# Redesigning a minibinder against a Sistotremastrum alpha/beta-hydrolase

The target was an alpha/beta-hydrolase from Sistotremastrum.

Target sequence: MHCQWETFVVDPRPVYRYQVMGNRYTPKITRSSSSSRADNRHVSLVFLHAVGMFKESFEPVIEILLKSPLDIQSPSGSPMIVAEAWSTECPNHGQSAVLNADDIRGENGGPCSMNDFADAVYVYLRSNPG

Starting binder: MSEEERRRRRREEYFEFFERARRRLEENGYPVLPKSDLPEEFLRRLARVFPIAISGDGNRVLKVDEDGKVSVVPSEELDEPVFFLLVIEDEDES

Computed backbone of the complex, before any changes:
């Protein structure tokens, strides 16, 4: 395992219908000395899984991206540094389906729509769980 | 009705979801970077592992061709899963 990661659960109910799970990935080895400059562009990656998958589906790509700093010049000329990666999970997939089972089956239940997943991503990131 | 048609419809729904998520984030102050703002080597590393959709590029997907070059293809040409990525610039740059 070439990065650190932790699972977070955000409970925004009743403002949002479901609890939202996601994984936060960060580098184990933070950088070369050049990557710490104030003019560096820092980005966060947010991976959205497809149907039938779950929040861990992107770990091979995330590991490759976080394994070493992206010391690559952006079109604007400043280096781009991947500070962290997030992988959010649709409320009715993977571990989230177990977590939200009662809300999925309840009187307000029904299939979790793709609009619900889009809202889950926003709610998750706005909560700044990490 | 057919398996192929069912798969195609699901993918279209995912691109709609992807665009909704991007718009929701941008409207609420999260700068989501388009493909054109990303370094070529960054895109190559992403696409080498699996086909990936970058926000702001419509229904197009990045993949690495047999020459190791990043290419852009319509999602309809792929029979494999497509992975969705939002790249958000952190605000401490300013």
């Amino acid at each position: 395992m070439h990065c650190q990661w932790e699972t977070f659960v955000v409970d925004p109910r009743p403002v949002y219908r479901y609890q939202v799970m996601g994984n936060r990935y960060t580098p184990k080895i933070t950088r070369s000395s050049s990557s710490s400059r104030a003019d560096n562009r820092h980005v966060s990656l947010v991976f959205l899984h497809a149907v039938g998958m779950f929040k861990e589906s992107f770990e091979p790509v995330i590991e490759i991206l976080l394994k070493s700093p992206l010391d690559i010049q952006s079109p604007s000329g400043s280096p781009m540094i991947v500070a962290e990666a997030w992988s959010t999970e649709c409320p009715n997939h993977g571990q989230s389906a177990v977590l939200n089972a009662d809300d999925i089956r309840g009187e307000n239940g029904g299939p979790c729509s793709m609009n619900d997943f889009a809202d889950a991503v926003y709610v998750y990131l706005r909560s700044n769980p990490g | 009705m057919s398996e192929e048609e069912r798969r195609r419809r699901r993918r279209e729904e995912y691109f709609e979801f992807f665009e909704r998520a991007r718009r929701r984030l941008e409207e609420n102050g999260y700068p989501v970077l388009p493909k054109s703002d990303l370094p070529e080597e960054f895109l190559r590393r992403l696409a080498r592992v699996f086909p990936i959709a970058i926000s702001g590029d419509g229904n197009r997907v990045l993949k690495v061709d047999e020459d190791g070059k990043v290419s852009v293809v319509p999602s309809e040409e792929l029979d494999e899963p497509v992975f969705f990525l939002l790249v958000i610039e952190d605000e401490d740059e300013s």

All structures and binding outcomes here were computed, and none was checked by experiment.

## V87R/D90Y

Introducing V87R/D90Y into the starting binder, the first incumbent, sharply lowered its predicted affinity. No reliable complex emerged. Binder Val87 had rested against target Val43 and Leu45, while Asp90 had hydrogen-bonded to target His42 and Ser44. A charged arginine probably suited that nonpolar patch poorly, although the bulky tyrosine may have contributed.

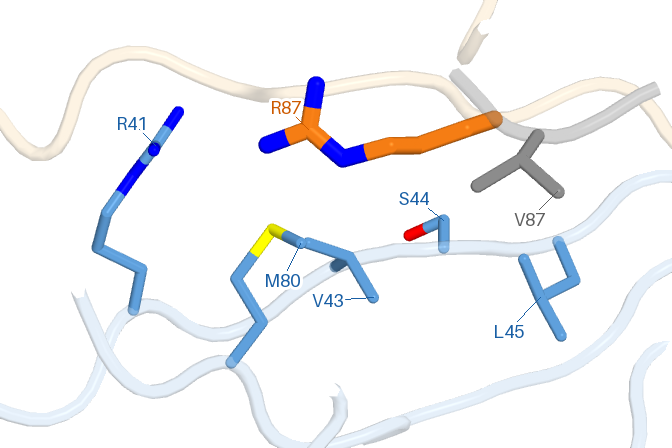
V87R, with the old side chain gray, the new one orange, and target residues including Val43 and Leu45 blue. The close-ups each come from a single predicted structure, whose polar contacts are dashed; the discussion ignores those that don't recur across predictions.

## F83L/F84V/E89M

In the presence of F83L/F84V/E89M, predicted binding appeared greatly diminished. The binder could not be placed with confidence. Previously, its Phe83 had touched target Met53 and Phe58, its Phe84 backbone had paired with target Leu48, and its Glu89 had formed a salt bridge with target Arg41. Losing either aromatic surface or charge could have been responsible.

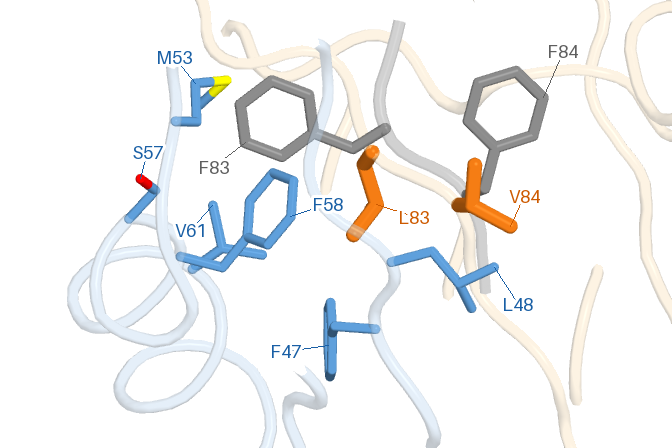
F83L and F84V near target Leu48, Met53 and Phe58.

## E93D

The E93D design was predicted to be about as good a binder as the incumbent, which stayed. Neither acid made lasting contact with the target from the binder's tail.

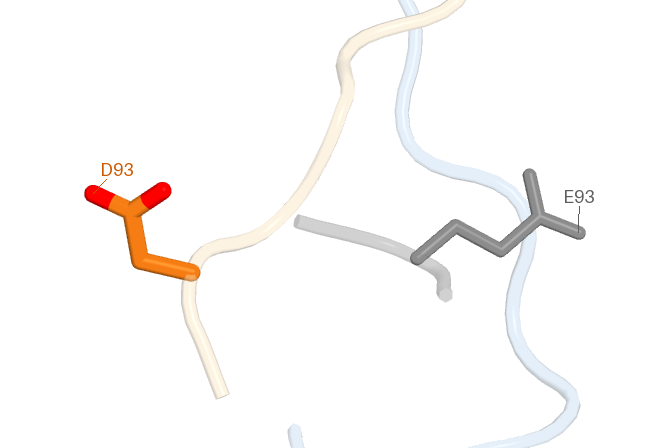
E93D, with the old binder overlaid on the new pose and no target residue close enough to draw.

## Y30L/L33M/D92G

Introducing Y30L/L33M/D92G greatly lowered the expected affinity. The modelled complex became unreliable. Binder Tyr30 had hydrogen-bonded to the backbone of target Leu125, whereas binder Leu33 and Asp92 had only grazed the target. These contacts did not single out a cause.

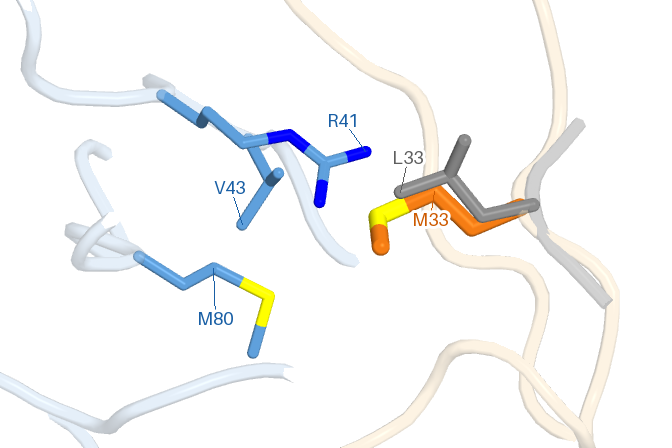
L33M beside target Arg41, Val43 and Met80.

## E13H/L25A/E89A

With E13H/L25A/E89A, modelled binding appeared diminished. Binder His13 reached target Met114, but Ala25 lost the leucine's packing against target Tyr122 and Leu125, and Ala89 gave up the salt bridge to target Arg41. The two truncations plausibly cost more than the histidine added.

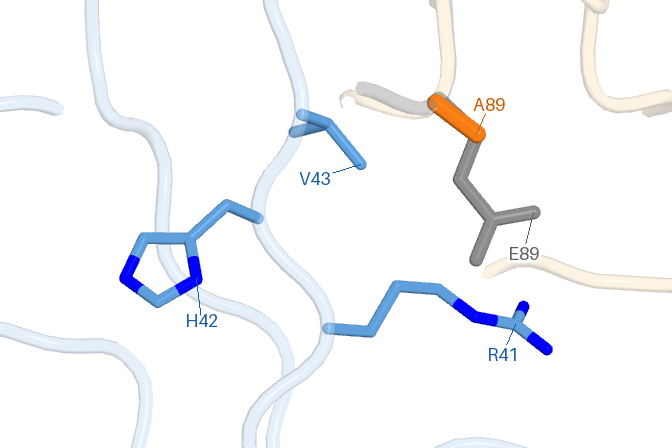
E89A beside target Arg41, His42 and Val43.

## Y14E

The Y14E design was a better predicted binder than the incumbent and replaced it. In the binder's first helix, Tyr14 had covered target Ala50, Val51 and Met114 and hydrogen-bonded to the Val51 backbone, whereas glutamate merely brushed Ala50. Elsewhere, binder Arg45 gained a hydrogen bond to the backbone of target Ser68. The local contacts did not explain the improvement.

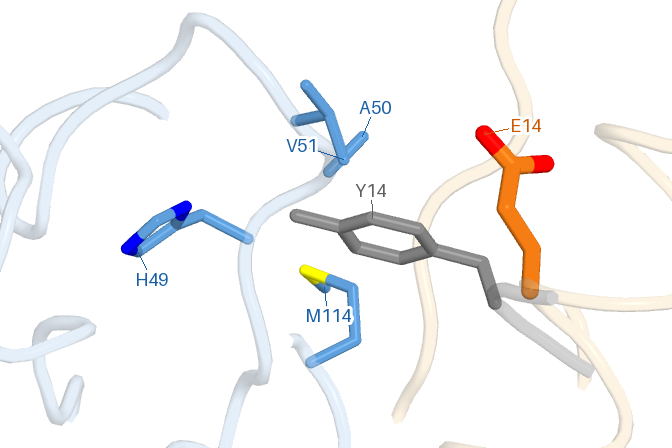
Y14E near target Ala50, Val51 and Met114.

## F50Y

Introducing F50Y kept the predicted affinity about level, and it was not adopted. Either ring in this binder loop lay against target Val61, so the hydroxyl apparently added little. Binder Arg45 lost its bond to target Ser68.

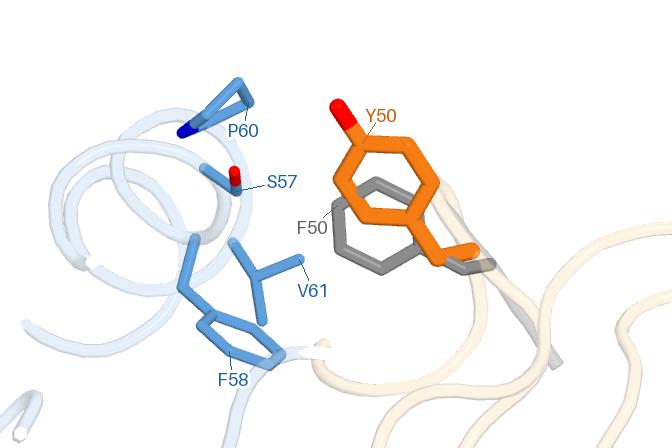
F50Y near target Phe58 and Val61.

## I88V

In the presence of I88V, computed binding appeared diminished. This binder strand residue kept its backbone hydrogen bond to target Ser44, while binder Phe17 lost contact with target Ala118. Isoleucine's extra carbon may have supported packing, but the contacts offered no direct explanation.

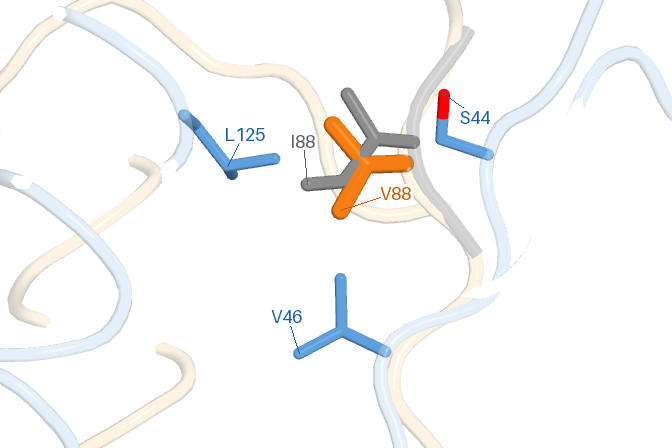
I88V near target Ser44, Val46 and Leu125.

## F17A/Y30F

The F17A/Y30F design was predicted to bind better than the incumbent, and both replacements joined Y14E. Binder Phe17 had touched target Leu48, Met114, Phe117 and Ala118, of which alanine retained only Met114. Binder Phe30 still met target Leu125, but lost the tyrosine's contact with target Tyr122 and its hydrogen bonds to the target backbone.

Meanwhile, binder Arg10 reached target Val51, and binder Glu14 settled against target Ala50 and hydrogen-bonded to the Val51 backbone. Removing bulk may have let the helix reseat, although neither replacement was tested alone.

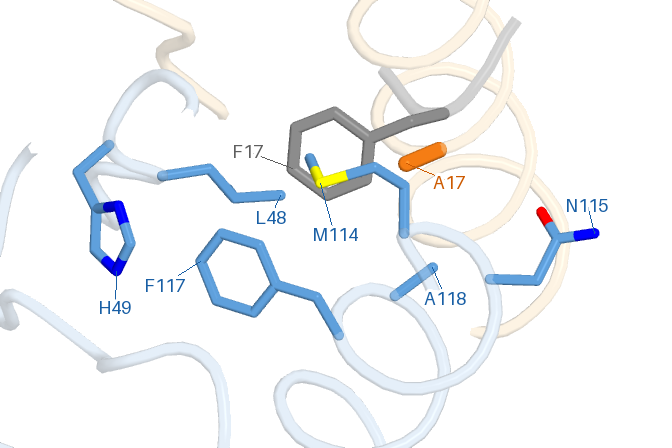
F17A among target Leu48, Met114, Phe117 and Ala118.

## E13Q/R24Y

Introducing E13Q/R24Y lowered the predicted affinity. Binder Tyr24 touched target Ala118 and Tyr122 and hydrogen-bonded to target Asp119, but arginine's salt bridge to that aspartate was gone. A neutral ring was probably a poor substitute for the charge, though binder Gln13 also loosened the contact with target Met114.

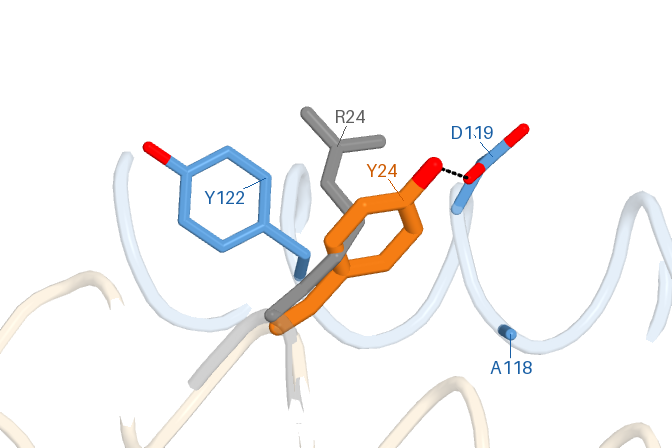
R24Y beside target Ala118, Asp119 and Tyr122.

## R24W/L86I

With R24W/L86I, modelled binding appeared weaker. Binder Ile86 preserved the backbone pairing with target Val46 and the packing against Leu48. Binder Trp24 lay against target Asp119 and Tyr122 without a salt bridge, again suggesting that positive charge mattered more here than aromatic surface.

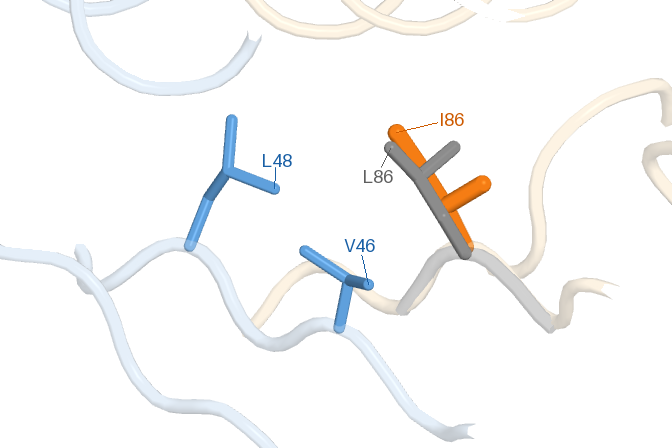
L86I beside target Val46 and Leu48.

## R10L/K63Y

The R10L/K63Y design was expected to bind about as well as the incumbent, which remained. Binder Leu10 lost arginine's contact with target Val51, which thus seemed dispensable. Binder position 63 held no steady contact before or after.

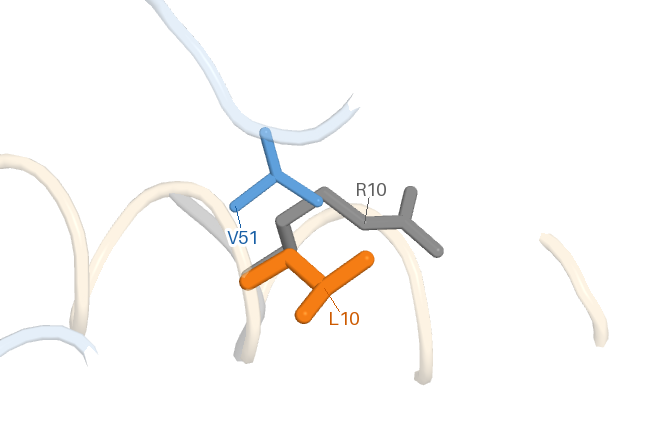
R10L near target Val51.

## R45L/L85I/D90E

Introducing R45L/L85I/D90E roughly preserved the computed affinity, leaving the incumbent in place. Binder Leu45 gained packing against target Leu65, while binder Ile85 kept target Leu45 and Phe47 but lost Val46. Binder Glu90 retained the aspartate's contacts but approached the like charge of target Glu84. Gains and penalties may have cancelled.

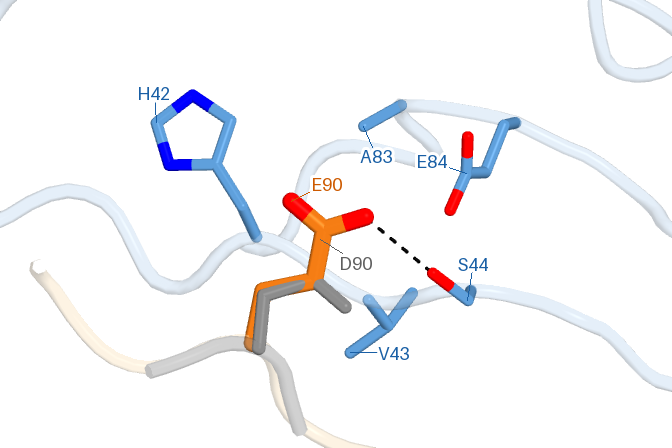
D90E near target His42, Ser44 and Glu84.

## E91K

In the presence of E91K, predicted binding appeared essentially unaffected, and the replacement was dropped. Neither residue engaged the target steadily, which probably made the charge reversal harmless.

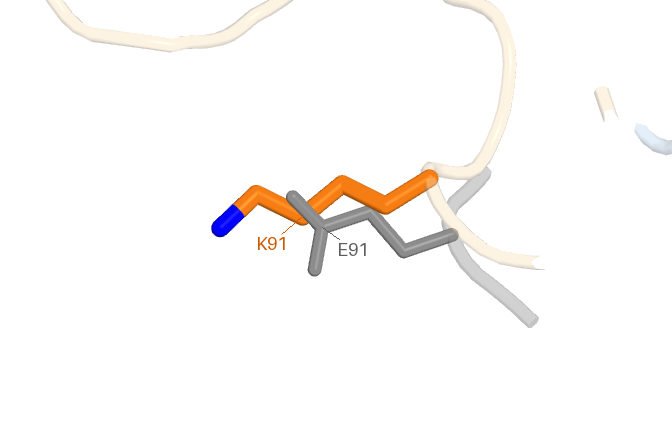
E91K, with no target residue near enough to show.

## F83Y/D90Q

The F83Y/D90Q design was about as good a predicted binder as the incumbent and did not displace it. Binder Tyr83 kept an aromatic ring against target Phe58. Binder Gln90 added a hydrogen bond to target Glu84, illustrating that an extra polar contact need not improve a design.

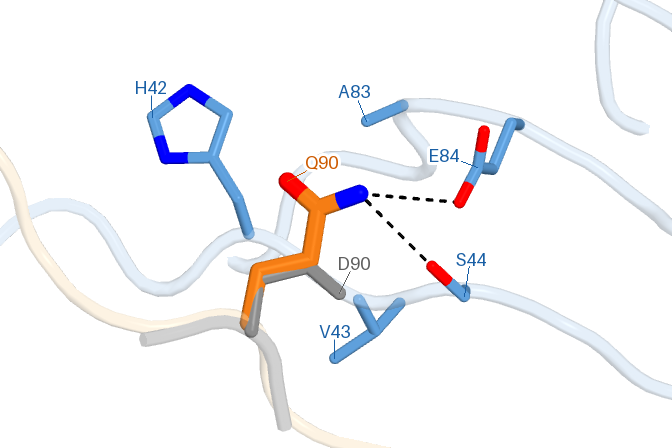
D90Q near target His42, Ser44 and Glu84.

## P39W/E89Y

Introducing P39W/E89Y sharply lowered the modelled affinity. Binder Trp39 lost proline's contact with target Met80, and binder Tyr89 traded the salt bridge with target Arg41 for packing against Val43. Neighbouring binder Asp90 also lost its hydrogen bond to target Ser44. A reshaped loop, the missing charge, or both could account for the drop.

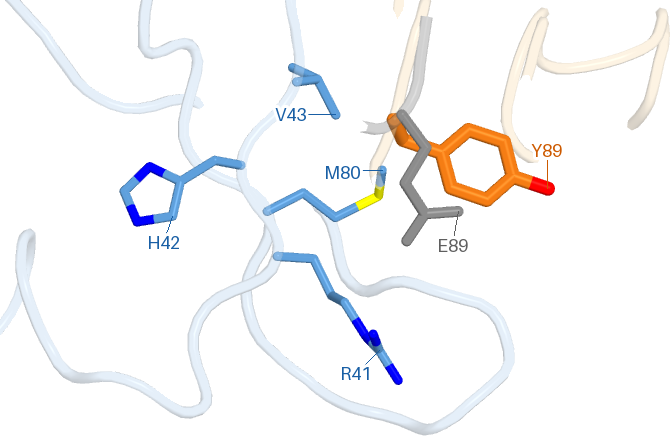
E89Y near target Arg41, Val43 and Met80.

## R45I/F50Y/D90L

With R45I/F50Y/D90L, predicted binding appeared enhanced, and this design became the incumbent. Where binder Arg45 had only skimmed the target, isoleucine nestled against target Ile64 and Leu65. Binder Tyr50 kept target Phe58 and exchanged Val61 for Met53. Binder Leu90 retained the backbone bond to target His42 and packed against Ser44 instead of hydrogen-bonding to it.

Binder Arg48, Ile52 and Phe83 also gained contacts, while Glu14 lost its bond to target Val51. Better nonpolar coverage plausibly helped. F50Y alone had been neutral in an earlier incumbent, and no single replacement could be credited.

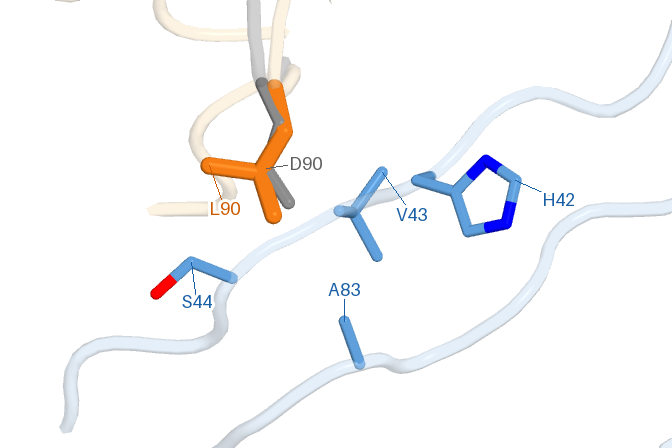
D90L beside target His42, Val43 and Ser44.

## Y14E/F17A/Y30F/R45I/F50Y/D90L

The best design overall carried these six replacements. It was predicted to bind far better than the starting binder, through a confidently modelled interface.

Final binder: MSEEERRRRRREEEFEAFERARRRLEENGFPVLPKSDLPEEFLRILARVYPIAISGDGNRVLKVDEDGKVSVVPSEELDEPVFFLLVIELEDES

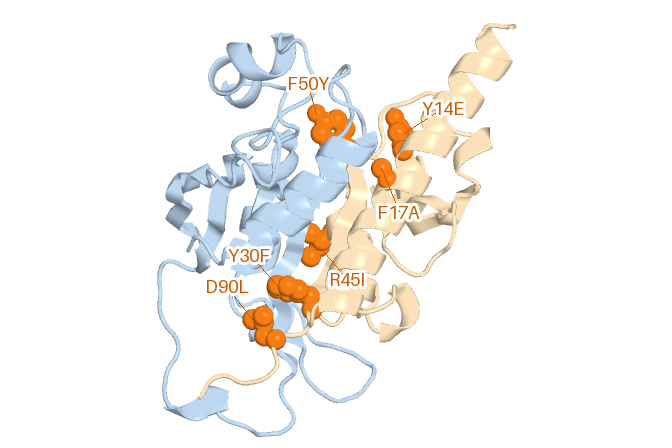
The final complex, with the target pale blue, the binder pale orange, and side chains that differ from the start as orange spheres.

## What the target wanted from a binder

The predictions favored a binder strand pairing through positions 84, 86, 88 and 90 with target Leu48, Val46, Ser44 and His42. Its side chains were best kept aromatic at 83 and 84 and aliphatic from 85 to 88, with isoleucine preferred to valine at 88. Position 90 tolerated acids, glutamine or leucine.

Around that strand, they favored nonpolar packing: binder Leu25 and Phe30 against target Leu125, binder Pro39 against target Met80, and binder Phe42, Ile45 and Tyr50 along the target helix spanning Phe58 to Leu65. The best design also retained salt bridges from binder Arg20 and Arg24 to target Asp119, and from binder Glu89 to target Arg41. Binder positions 14 and 17 did not need their large rings.

Every design that replaced binder Arg24 or Glu89 had weaker predicted binding, as did those that put a charge at 87, trimmed Leu25 or replaced Pro39. Each of those changes came with others, so individual blame remained uncertain, but the predictions favored avoiding them.